# Antibody replacements against an Actinokineospora DUF2867 protein

The target is a DUF2867 domain-containing protein from Actinokineospora.

Target sequence: MENELFGRPGRYAMRVDVPARGARLDLDGLGGDLCWYGLAWLWRLRILIGRLFGERLRLHRPDAVTVGSTVDWWTVASVDDTHLVLHTDQWFTGEAWLGYRIEDGVLTQVGALRPNGVIGRVYWWAVYPIHFVVFRVMARRQARRSR

Starting Fv, with heavy (HC) and light (LC) chains each numbered sequentially: VH: DVQLQESGPSLVKPSQTLSLTCSVTGDSLDLILWSWIRKFPGNRLEYMGFVSYNGDTYYNPSLKSRISITRDTSKNQYYLDLNSVTTEDTATYYCANHFRPYWGQGTLVTVSA VL: DIVLTQSPATLSVTPGNSVSLSCRASQSVDYKYHWYQQKSHESPRLLIKYASVLESGIPSRFSGSGSGTDFTLSINSVETEDFGMYFCQQHGRRLATFGGGTKLEIK

Structure prediction before any mutation:
């Protein structure tokens, strides 16, 4: 089942593969600030835009990254040393998943959106080119942090 | 769309184990994290715990010595076992998606001698 | 863990009037509060998520407000289909907890 997130992305999904430095994810330091994503000022802008649509996104660093823990606006849906799946339903654009997996020296990052009607679909395609660049920066950051 | 059904006995004797099954079909992303919730006769709701598709669990501390939540990924089934039940465990038991409000119809389990 | 106290326990109202239901938490959960409705012989239905966001398909006469520890569900112009139990829930911790419920009944 988690393999379908990391398999071929669907219509509202984005996948980036980058070389991993190590074989295991570094789960320390997730959440509590925007730096672990990369491009922190862009994320500040995204949070501001979301407030116009009623979002109340907050930063949070959990004591431990375990199933059910909160990482900022994400909830940990699945985790071990080589994979992490995050879920949120707080976005005005829809329900979203962010996944990381290291396999055979490659870090795979997948983002998936179940859009909230027309506004979610329009948002996804309007920001798609920018998101691809941001998504690659995020993936390379996690790949460099791998152990 | 998510489809779900709770099943199991409607009557359990004190000191026995209450065992329920939740059968789920739907999008694989909706099947990652599932929980059990019960409603007592006085309309009090209690969150019992959850299980991830990869087997990780979290249990309500008030229940942790008696509760086990498991899954069978080949059948898309999620199981609740509650040991050493008493009449205070009489309740309607629901399985529910942890992230979205997909709740089953609920099954009433009465604990009585 | 976090105790949610709902008030009043029972609220009698004539259809057409407006009501407010209260939920208070023992500790702050910021905005991670949800409101559910449960009618007789039905499963709970999510009405409001994250304190104030209306769930898809829920009538606009329902609204939510508050943050931190004090939360309110408001129903403008109550309809006969609105009678039943209302529960608040916090999801700010790994263990979700529920309020004791408020019964909305016809006056």
């Amino acid at each position: 089942m988690e393999n379908e997130l990391f398999g071929r992305p669907g219509r509202y999904a984005m996948r980036v593969d980058v070389p991993a430095r190590g074989a295991r994810l570094d789960l320390d330091g997730l959440g509590g600030d925007l730096c672990w994503y990369g491009l922190a000022w862009l994320w500040r802008l995204r949070i501001l835009i979301g407030r116009l649509f009623g979002e109340r996104l907050r930063l949070h660093r959990p004591d431990a990254v375990t199933v059910g823990s909160t990482v900022d606006w994400w909830t940990v849906a699945s985790v071990d040393d080589t994979h992490l799946v995050l879920h949120t339903d707080q976005w005005f654009t829809g329900e979203a998943w962010l996944g990381y997996r290291i396999e055979d020296g490659v870090l795979t990052q997948v983002g998936a959106l179940r859009p909230n009607g027309v506004i979610g679909r329009v948002y996804w395609w309007a920001v798609y080119p920018i998101h691809f660049v941001v998504f690659r920066v995020m993936a390379r950051r996690q790949a460099r942090r791998s152990r | 769309d998510v489809q779900l059904q709770e099943s199991g006995p409607s009557l359990v004797k004190p000191s026995q184990t209450l065992s329920l099954t939740c059968s789920v079909t739907g999008d694989s992303l909706d099947l990652i994290l599932w929980s059990w919730i019960r409603k007592f006769p006085g309309n009090r709701l209690e969150y019992m715990g959850f299980v991830s598709y990869n087997g990780d669990t979290y249990y309500n501390p008030s229940l942790k010595s008696r509760i086990s939540i498991t899954r069978d990924t080949s059948k898309n089934q999620y199981y609740l076992d509650l040991n050493s039940v008493t009449t205070e465990d009489t309740a309607t038991y629901y399985c529910a998606n942890h992230f979205r409000p997909y709740w089953g119809q609920g099954t009433l389990v009465t604990v009585s001698a | 863990d976090i105790v949610l106290t709902q008030s009043p326990a029972t609220l009698s109202v004539t259809p057409g009037n407006s009501v407010s239901l209260s939920c208070r938490a023992s500790q702050s959960v910021d905005y991670k509060y949800h409101w559910y409705q449960q009618k007789s012989h039905e499963s709970p239905r999510l009405l409001i998520k994250y304190a104030s966001v209306l769930e898809s398909g829920i009538p606009s006469r329902f609204s939510g407000s508050g943050s931190g520890t004090d939360f309110t569900l408001s129903i403008n112009s109550v309809e006969t289909e609105d009678f039943g139990m209302y529960f608040c829930q916090q999801h700010g911790r790994r263990l979700a907890t529920f309020g004791g419920g408020t019964k909305l009944e016809i006056k």

Every structure and binding outcome here comes from computation, with nothing measured experimentally.

## Step 1: LC K32R

LC K32R, in CDR-L1, is expected to enhance affinity. The lysine only grazes target T70 and D72, whereas arginine rests against T70 and hydrogen-bonds to the target backbone at D72, W73 and W74. Its broad guanidinium group probably reaches carbonyls that lysine's amine cannot engage together. This design becomes the parent.

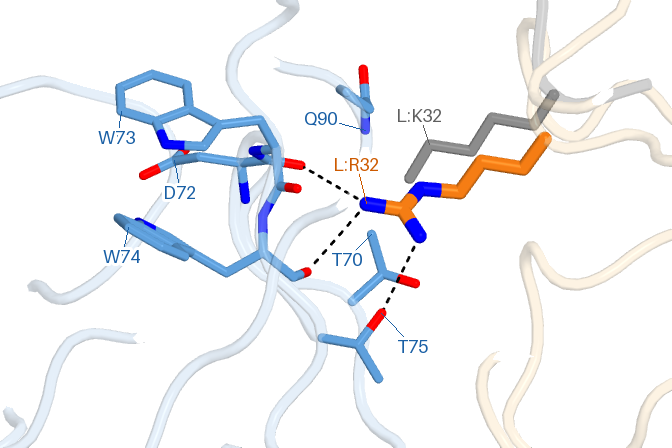
LC K32R near target T70, D72, W73 and W74, with the old side chain gray, the new one orange and target residues blue. These views use one predicted model apiece and draw its polar contacts as dashes; the discussion ignores those that don't recur across predictions.

## Step 2: HC Y53H, HC H98Y and LC G92D

Together, HC Y53H, HC H98Y and LC G92D are expected to enhance affinity. In CDR-H2, HC Y53 lies against target S78, while the smaller histidine meets M1 and E4. HC position 98, in CDR-H3, goes from no stable contact to brushing target G68 and T75. LC position 92, in CDR-L3, loses its faint contact with target T70.

Elsewhere, LC Y50 gains a hydrogen bond to target D89, and LC K49 trades its salt bridge with D89 for a backbone hydrogen bond. No replacement can be credited separately, and all three carry forward into the new parent.

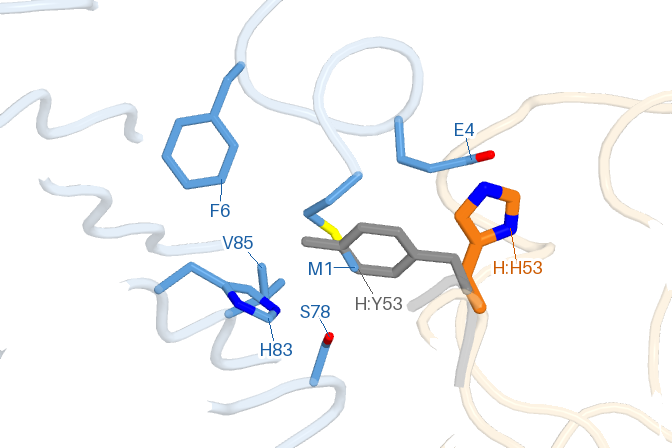
HC Y53H with target M1, E4, S78 and neighboring residues.

## Step 3: HC D56Q

Predicted affinity is essentially unchanged by HC D56Q in CDR-H2. Aspartate skims target V67 and V79, while the longer glutamine settles against V67 and hydrogen-bonds to the V79 backbone. However, HC S52 loses its hydrogen bond to the target A77 backbone, which may cancel the gain. The parent stays.

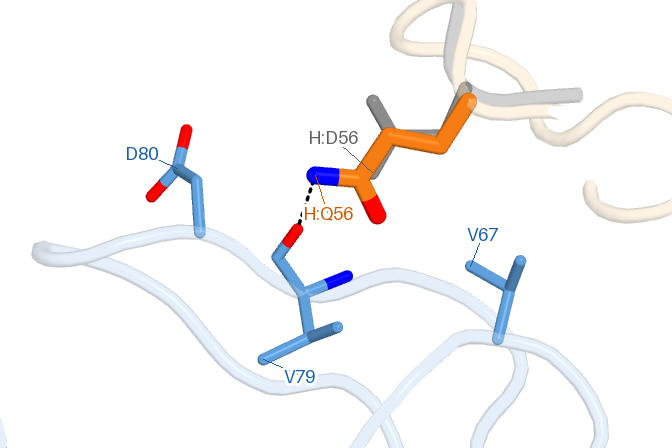
HC D56Q beside target V67, V79 and D80.

## Step 4: LC Y50T

The CDR-L2 replacement LC Y50T is expected to reduce affinity. Tyrosine hydrogen-bonds to target D89 and lies across D89 and Q90, but threonine keeps only the packing against D89. That target residue also loses its salt bridge with HC R100 and its backbone hydrogen bond with LC K49. Threonine has a hydroxyl too, but apparently lacks the reach to support this network, so tyrosine is kept.

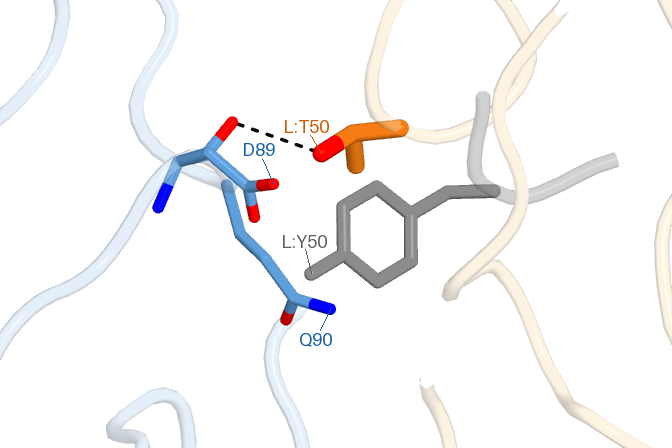
LC Y50T next to target D89 and Q90.

## Step 5: HC H53Y, HC D56Q and LC R94Q

Combining HC H53Y, HC D56Q and LC R94Q is expected to reduce affinity. The restored HC Y53 leaves target M1 and E4 for S78, V85 and a hydrogen bond to H83. HC Q56 again draws closer to target V67 and V79. In CDR-L3, LC Q94 preserves arginine's hydrogen bonds to target T66 and the V67 backbone, along with its G68 contact.

HC D27 and HC L29, meanwhile, both lose target R8. Since HC D56Q is neutral alone, the other replacements are likelier causes. None is kept.

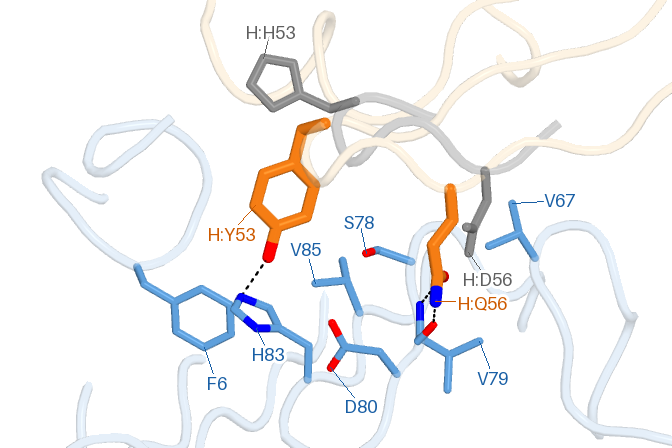
HC H53Y and HC D56Q among target V67, S78, V79, H83 and V85.

## Step 6: HC D27Y

With HC D27Y in CDR-H1, affinity is expected to stay about level. Aspartate's salt bridges with target R8 and R114 give way to a ring that contacts E95, W97 and R114 and hydrogen-bonds to E95. Nearby, HC L29 loses target L5 and R8. This looks like an even trade of charge pairing for aromatic packing, and the parent is retained.

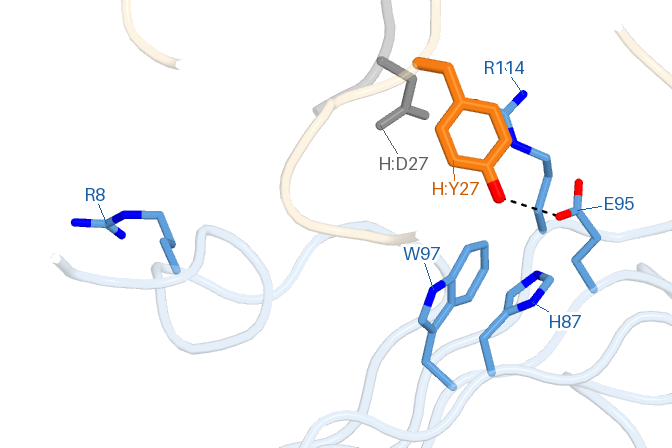
HC D27Y with target R8, E95, W97 and R114.

## Step 7: HC L29S

HC L29S, also in CDR-H1, is expected to reduce affinity. Leucine nestles among target L5, R8 and W97, while serine makes only glancing contact with W97 and R114. HC L31 picks up target L5 and V85, but HC D27 loses its salt bridge to R8. A small polar side chain probably leaves this largely hydrophobic patch poorly filled. Leucine stays.

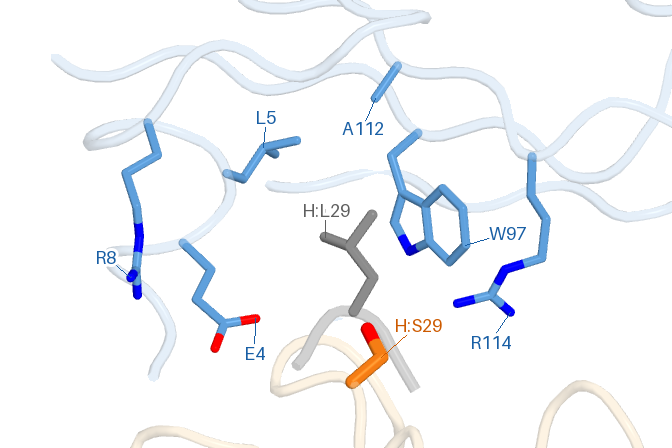
HC L29S near target L5, R8, W97 and R114.

## Step 8: HC L33I, HC S52I and LC R94T

Reduced affinity is expected from HC L33I, HC S52I and LC R94T together. HC position 33, in CDR-H1, moves from target V67 to A77. In CDR-H2, HC I52 contacts target V67 but gives up serine's hydrogen bond to the A77 backbone, as fits a side chain without a hydroxyl. The short LC T94 still bonds to the target V67 backbone but loses T66 and G68. Any of these changes could matter, and the set is dropped.

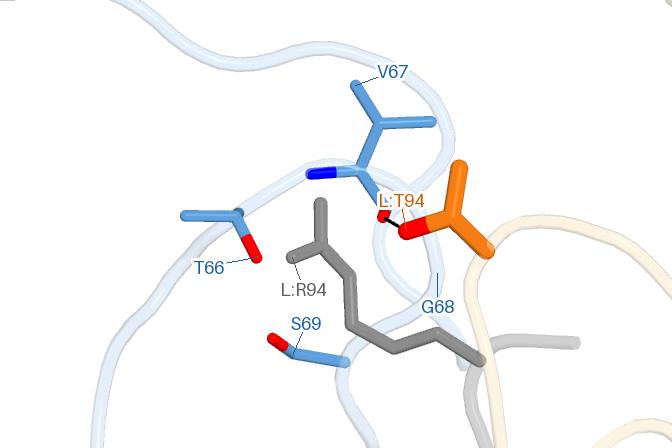
LC R94T alongside target T66, V67, G68 and S69.

## Step 9: HC L29I, LC A51V and LC R94Q

HC L29I, LC A51V and LC R94Q are jointly expected to reduce affinity sharply. HC I29 keeps target W97 but loses L5 and R8, perhaps because isoleucine branches closer to the backbone than leucine. LC V51, in CDR-L2, grazes target R56 just as alanine does, and LC Q94 keeps arginine's contacts without its charge. These modest contact changes do not fully explain so large a drop. The parent stands.

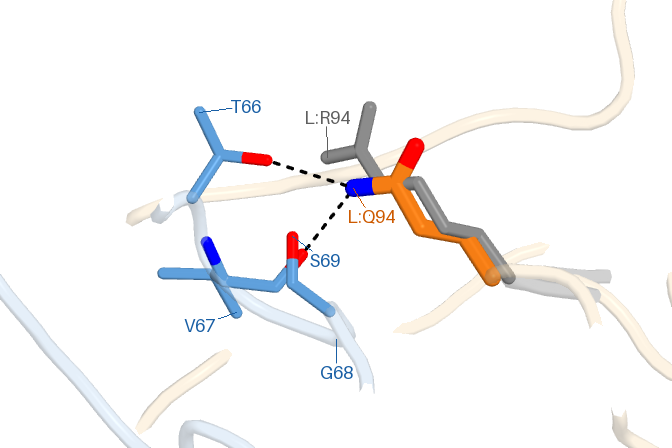
LC R94Q beside the target stretch from T66 to S69.

## Step 10: HC F99D

In CDR-H3, HC F99D is expected to reduce affinity greatly. Phenylalanine covers target T75, A77 and H87. Aspartate stays against T75 and hydrogen-bonds to T75 and H87, but loses the packing with A77 and H87. Those bonds probably cannot repay the loss of the ring and the cost of stripping water from a charge. HC L29 also loses target L5 and R8, and the replacement is not adopted.

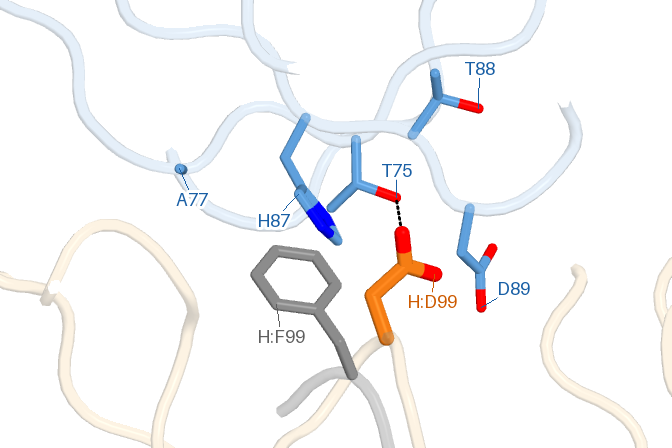
HC F99D facing target T75, A77 and H87.

## Step 11: LC S52N

LC S52N, in CDR-L2, is expected to leave affinity much as it is. Both serine and asparagine only brush target R56, so exchanging these small polar residues at the rim seems to matter little. The parent is unchanged.

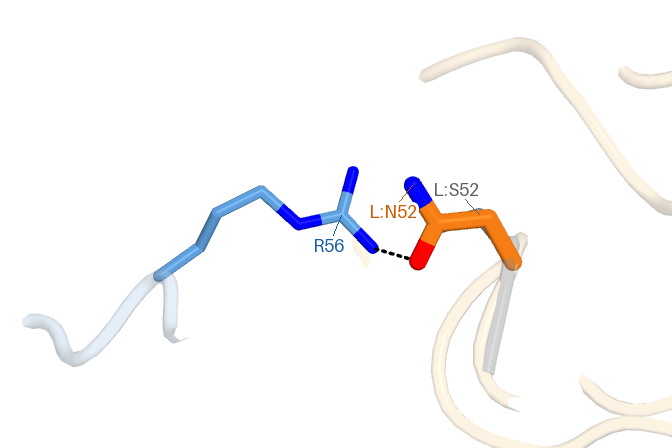
LC S52N near target R56.

## Step 12: HC D30E, HC F99W and LC Y31I

A large reduction in affinity is expected when HC D30E, HC F99W and LC Y31I are combined. In CDR-H1, HC D30 forms a salt bridge with target R114 despite sitting near the like-charged E95. Glutamate loses that bridge and lies near another acid, target E4.

HC W99 keeps phenylalanine's target partners T75, A77 and H87, and LC I31 in CDR-L1 keeps tyrosine's contact with target R56. The lost charge pair or tryptophan's bulk could be responsible, but neither is isolated. The parent keeps its residues.

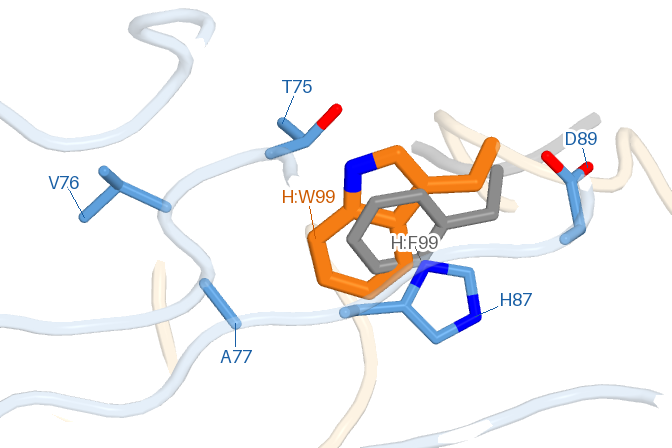
HC F99W with target T75, A77, H87 and D89.

## Step 13: HC D56V, LC Y31W and LC K49R

As a group, HC D56V, LC Y31W and LC K49R are expected to reduce affinity. HC V56 sits more closely against target V67 than aspartate does. LC W31 retains target R56 and adds R58 and a hydrogen bond to Q90, while framework residue LC R49 preserves lysine's bond to the target D89 backbone.

Against these additions, HC R100 moves its salt bridge from target D89 to E95, and HC S52 loses its bond to target A77. Such indirect changes may outweigh the local gains. Nothing carries forward.

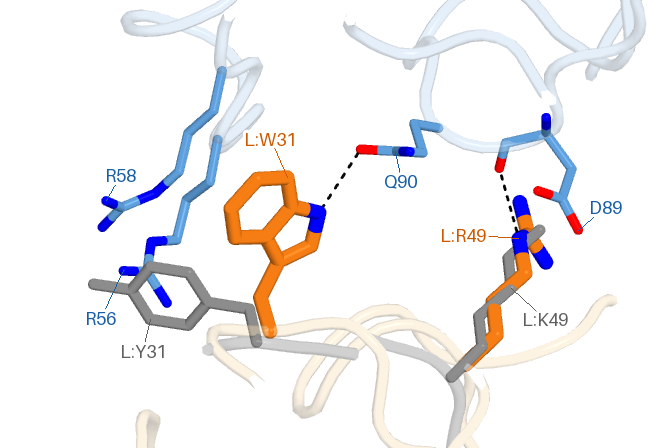
LC Y31W and LC K49R among target R56, R58, D89 and Q90.

## Step 14: HC S28V, LC Y50M and LC R94K

Making HC S28V, LC Y50M and LC R94K at once is expected to reduce affinity substantially. In CDR-H1, HC S28 lies against target E4 and hydrogen-bonds to its backbone, whereas valine hardly reaches it. LC M50 keeps target Q90 but loses D89, and LC K94 reproduces arginine's contacts. The missing D89 hydrogen bond echoes step 4, though its share of the effect is unknown. The parent remains.

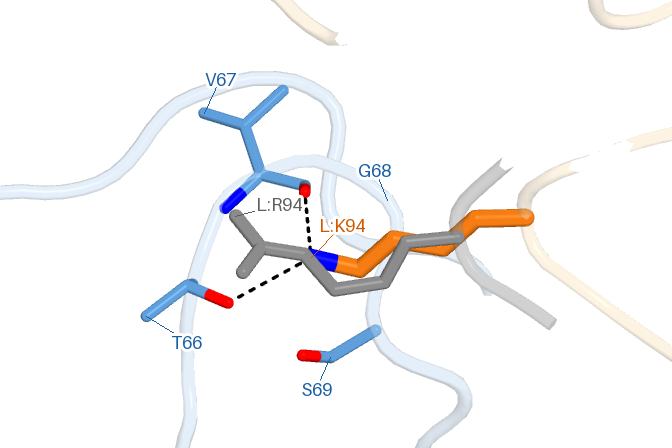
LC R94K next to target T66, V67, G68 and S69.

## Step 15: HC I32A, HC F50W and LC R94S

Little change in affinity is expected from HC I32A, HC F50W and LC R94S together. In CDR-H1, HC A32 gives up isoleucine's contacts with target E4 and A77, and LC S94 lets go of target T66, V67 and G68. In CDR-H2, the larger HC W50 retains target V67 and adds G68.

The antibody also shifts on the target, with new hydrogen bonds from HC D30 to the target L5 backbone and from the HC L31 backbone to target W97. This rearrangement may offset the losses. The parent is kept.

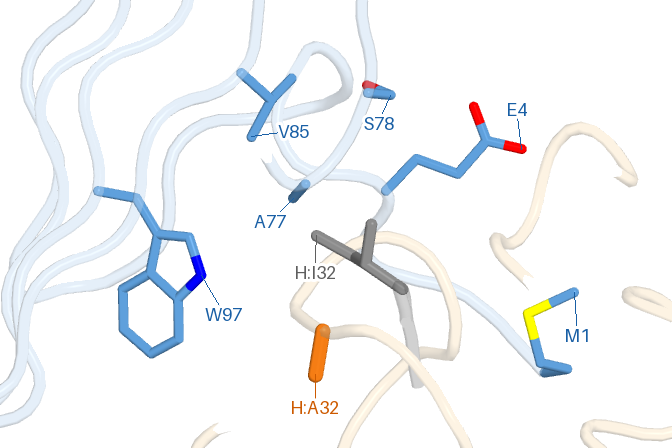
HC I32A with target E4, A77 and surrounding residues.

## The resulting design

The best design is the parent from step 2, carrying LC K32R, HC Y53H, HC H98Y and LC G92D. Together these are expected to enhance affinity greatly over the start, and the interface is predicted with confidence.

Final sequence: VH: DVQLQESGPSLVKPSQTLSLTCSVTGDSLDLILWSWIRKFPGNRLEYMGFVSHNGDTYYNPSLKSRISITRDTSKNQYYLDLNSVTTEDTATYYCANYFRPYWGQGTLVTVSA VL: DIVLTQSPATLSVTPGNSVSLSCRASQSVDYRYHWYQQKSHESPRLLIKYASVLESGIPSRFSGSGSGTDFTLSINSVETEDFGMYFCQQHDRRLATFGGGTKLEIK

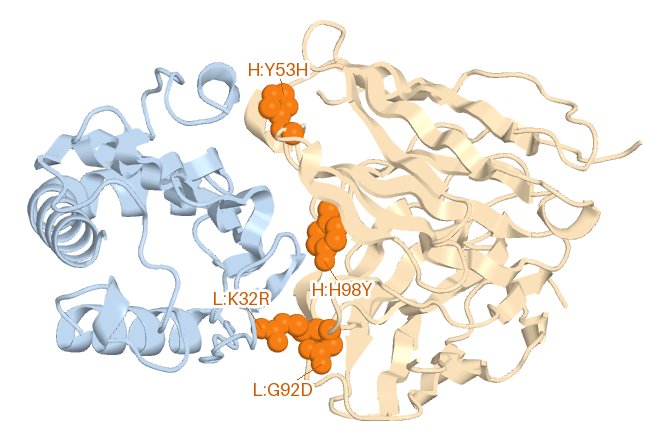
The whole final complex, with the target pale blue, the binder pale orange and side chains that differ from the start as orange spheres.

## What this target wants from a binder

The predictions most clearly favor phenylalanine at HC 99 over target T75, A77 and H87, leucine at HC 29 among target L5, R8 and W97, and tyrosine at LC 50 against target D89 and Q90. A smaller polar residue at any of these positions lowers predicted affinity. Arginine is favored over lysine at LC 32, although its backbone bonds from step 1 are not among the final model's main contacts. HC H53, HC Y98 and LC D92 are supported only as a set.

Around these positions, the favored model pairs charges: HC D27 with target R8 and R114, HC D30 with target R114, LC D30 with target R58, and HC R100 with target D89. Arginine is the cautious choice at LC 94, but it is never replaced alone, and one shifted pose does as well without it. HC D27Y, HC D56Q and LC S52N are tolerated without predicted gain.

Above all, the predictions argue against putting an acid in place of the HC 99 ring. They also discourage judging a replacement by its new contacts alone, since these often come with losses elsewhere, especially around target R8, A77 and D89.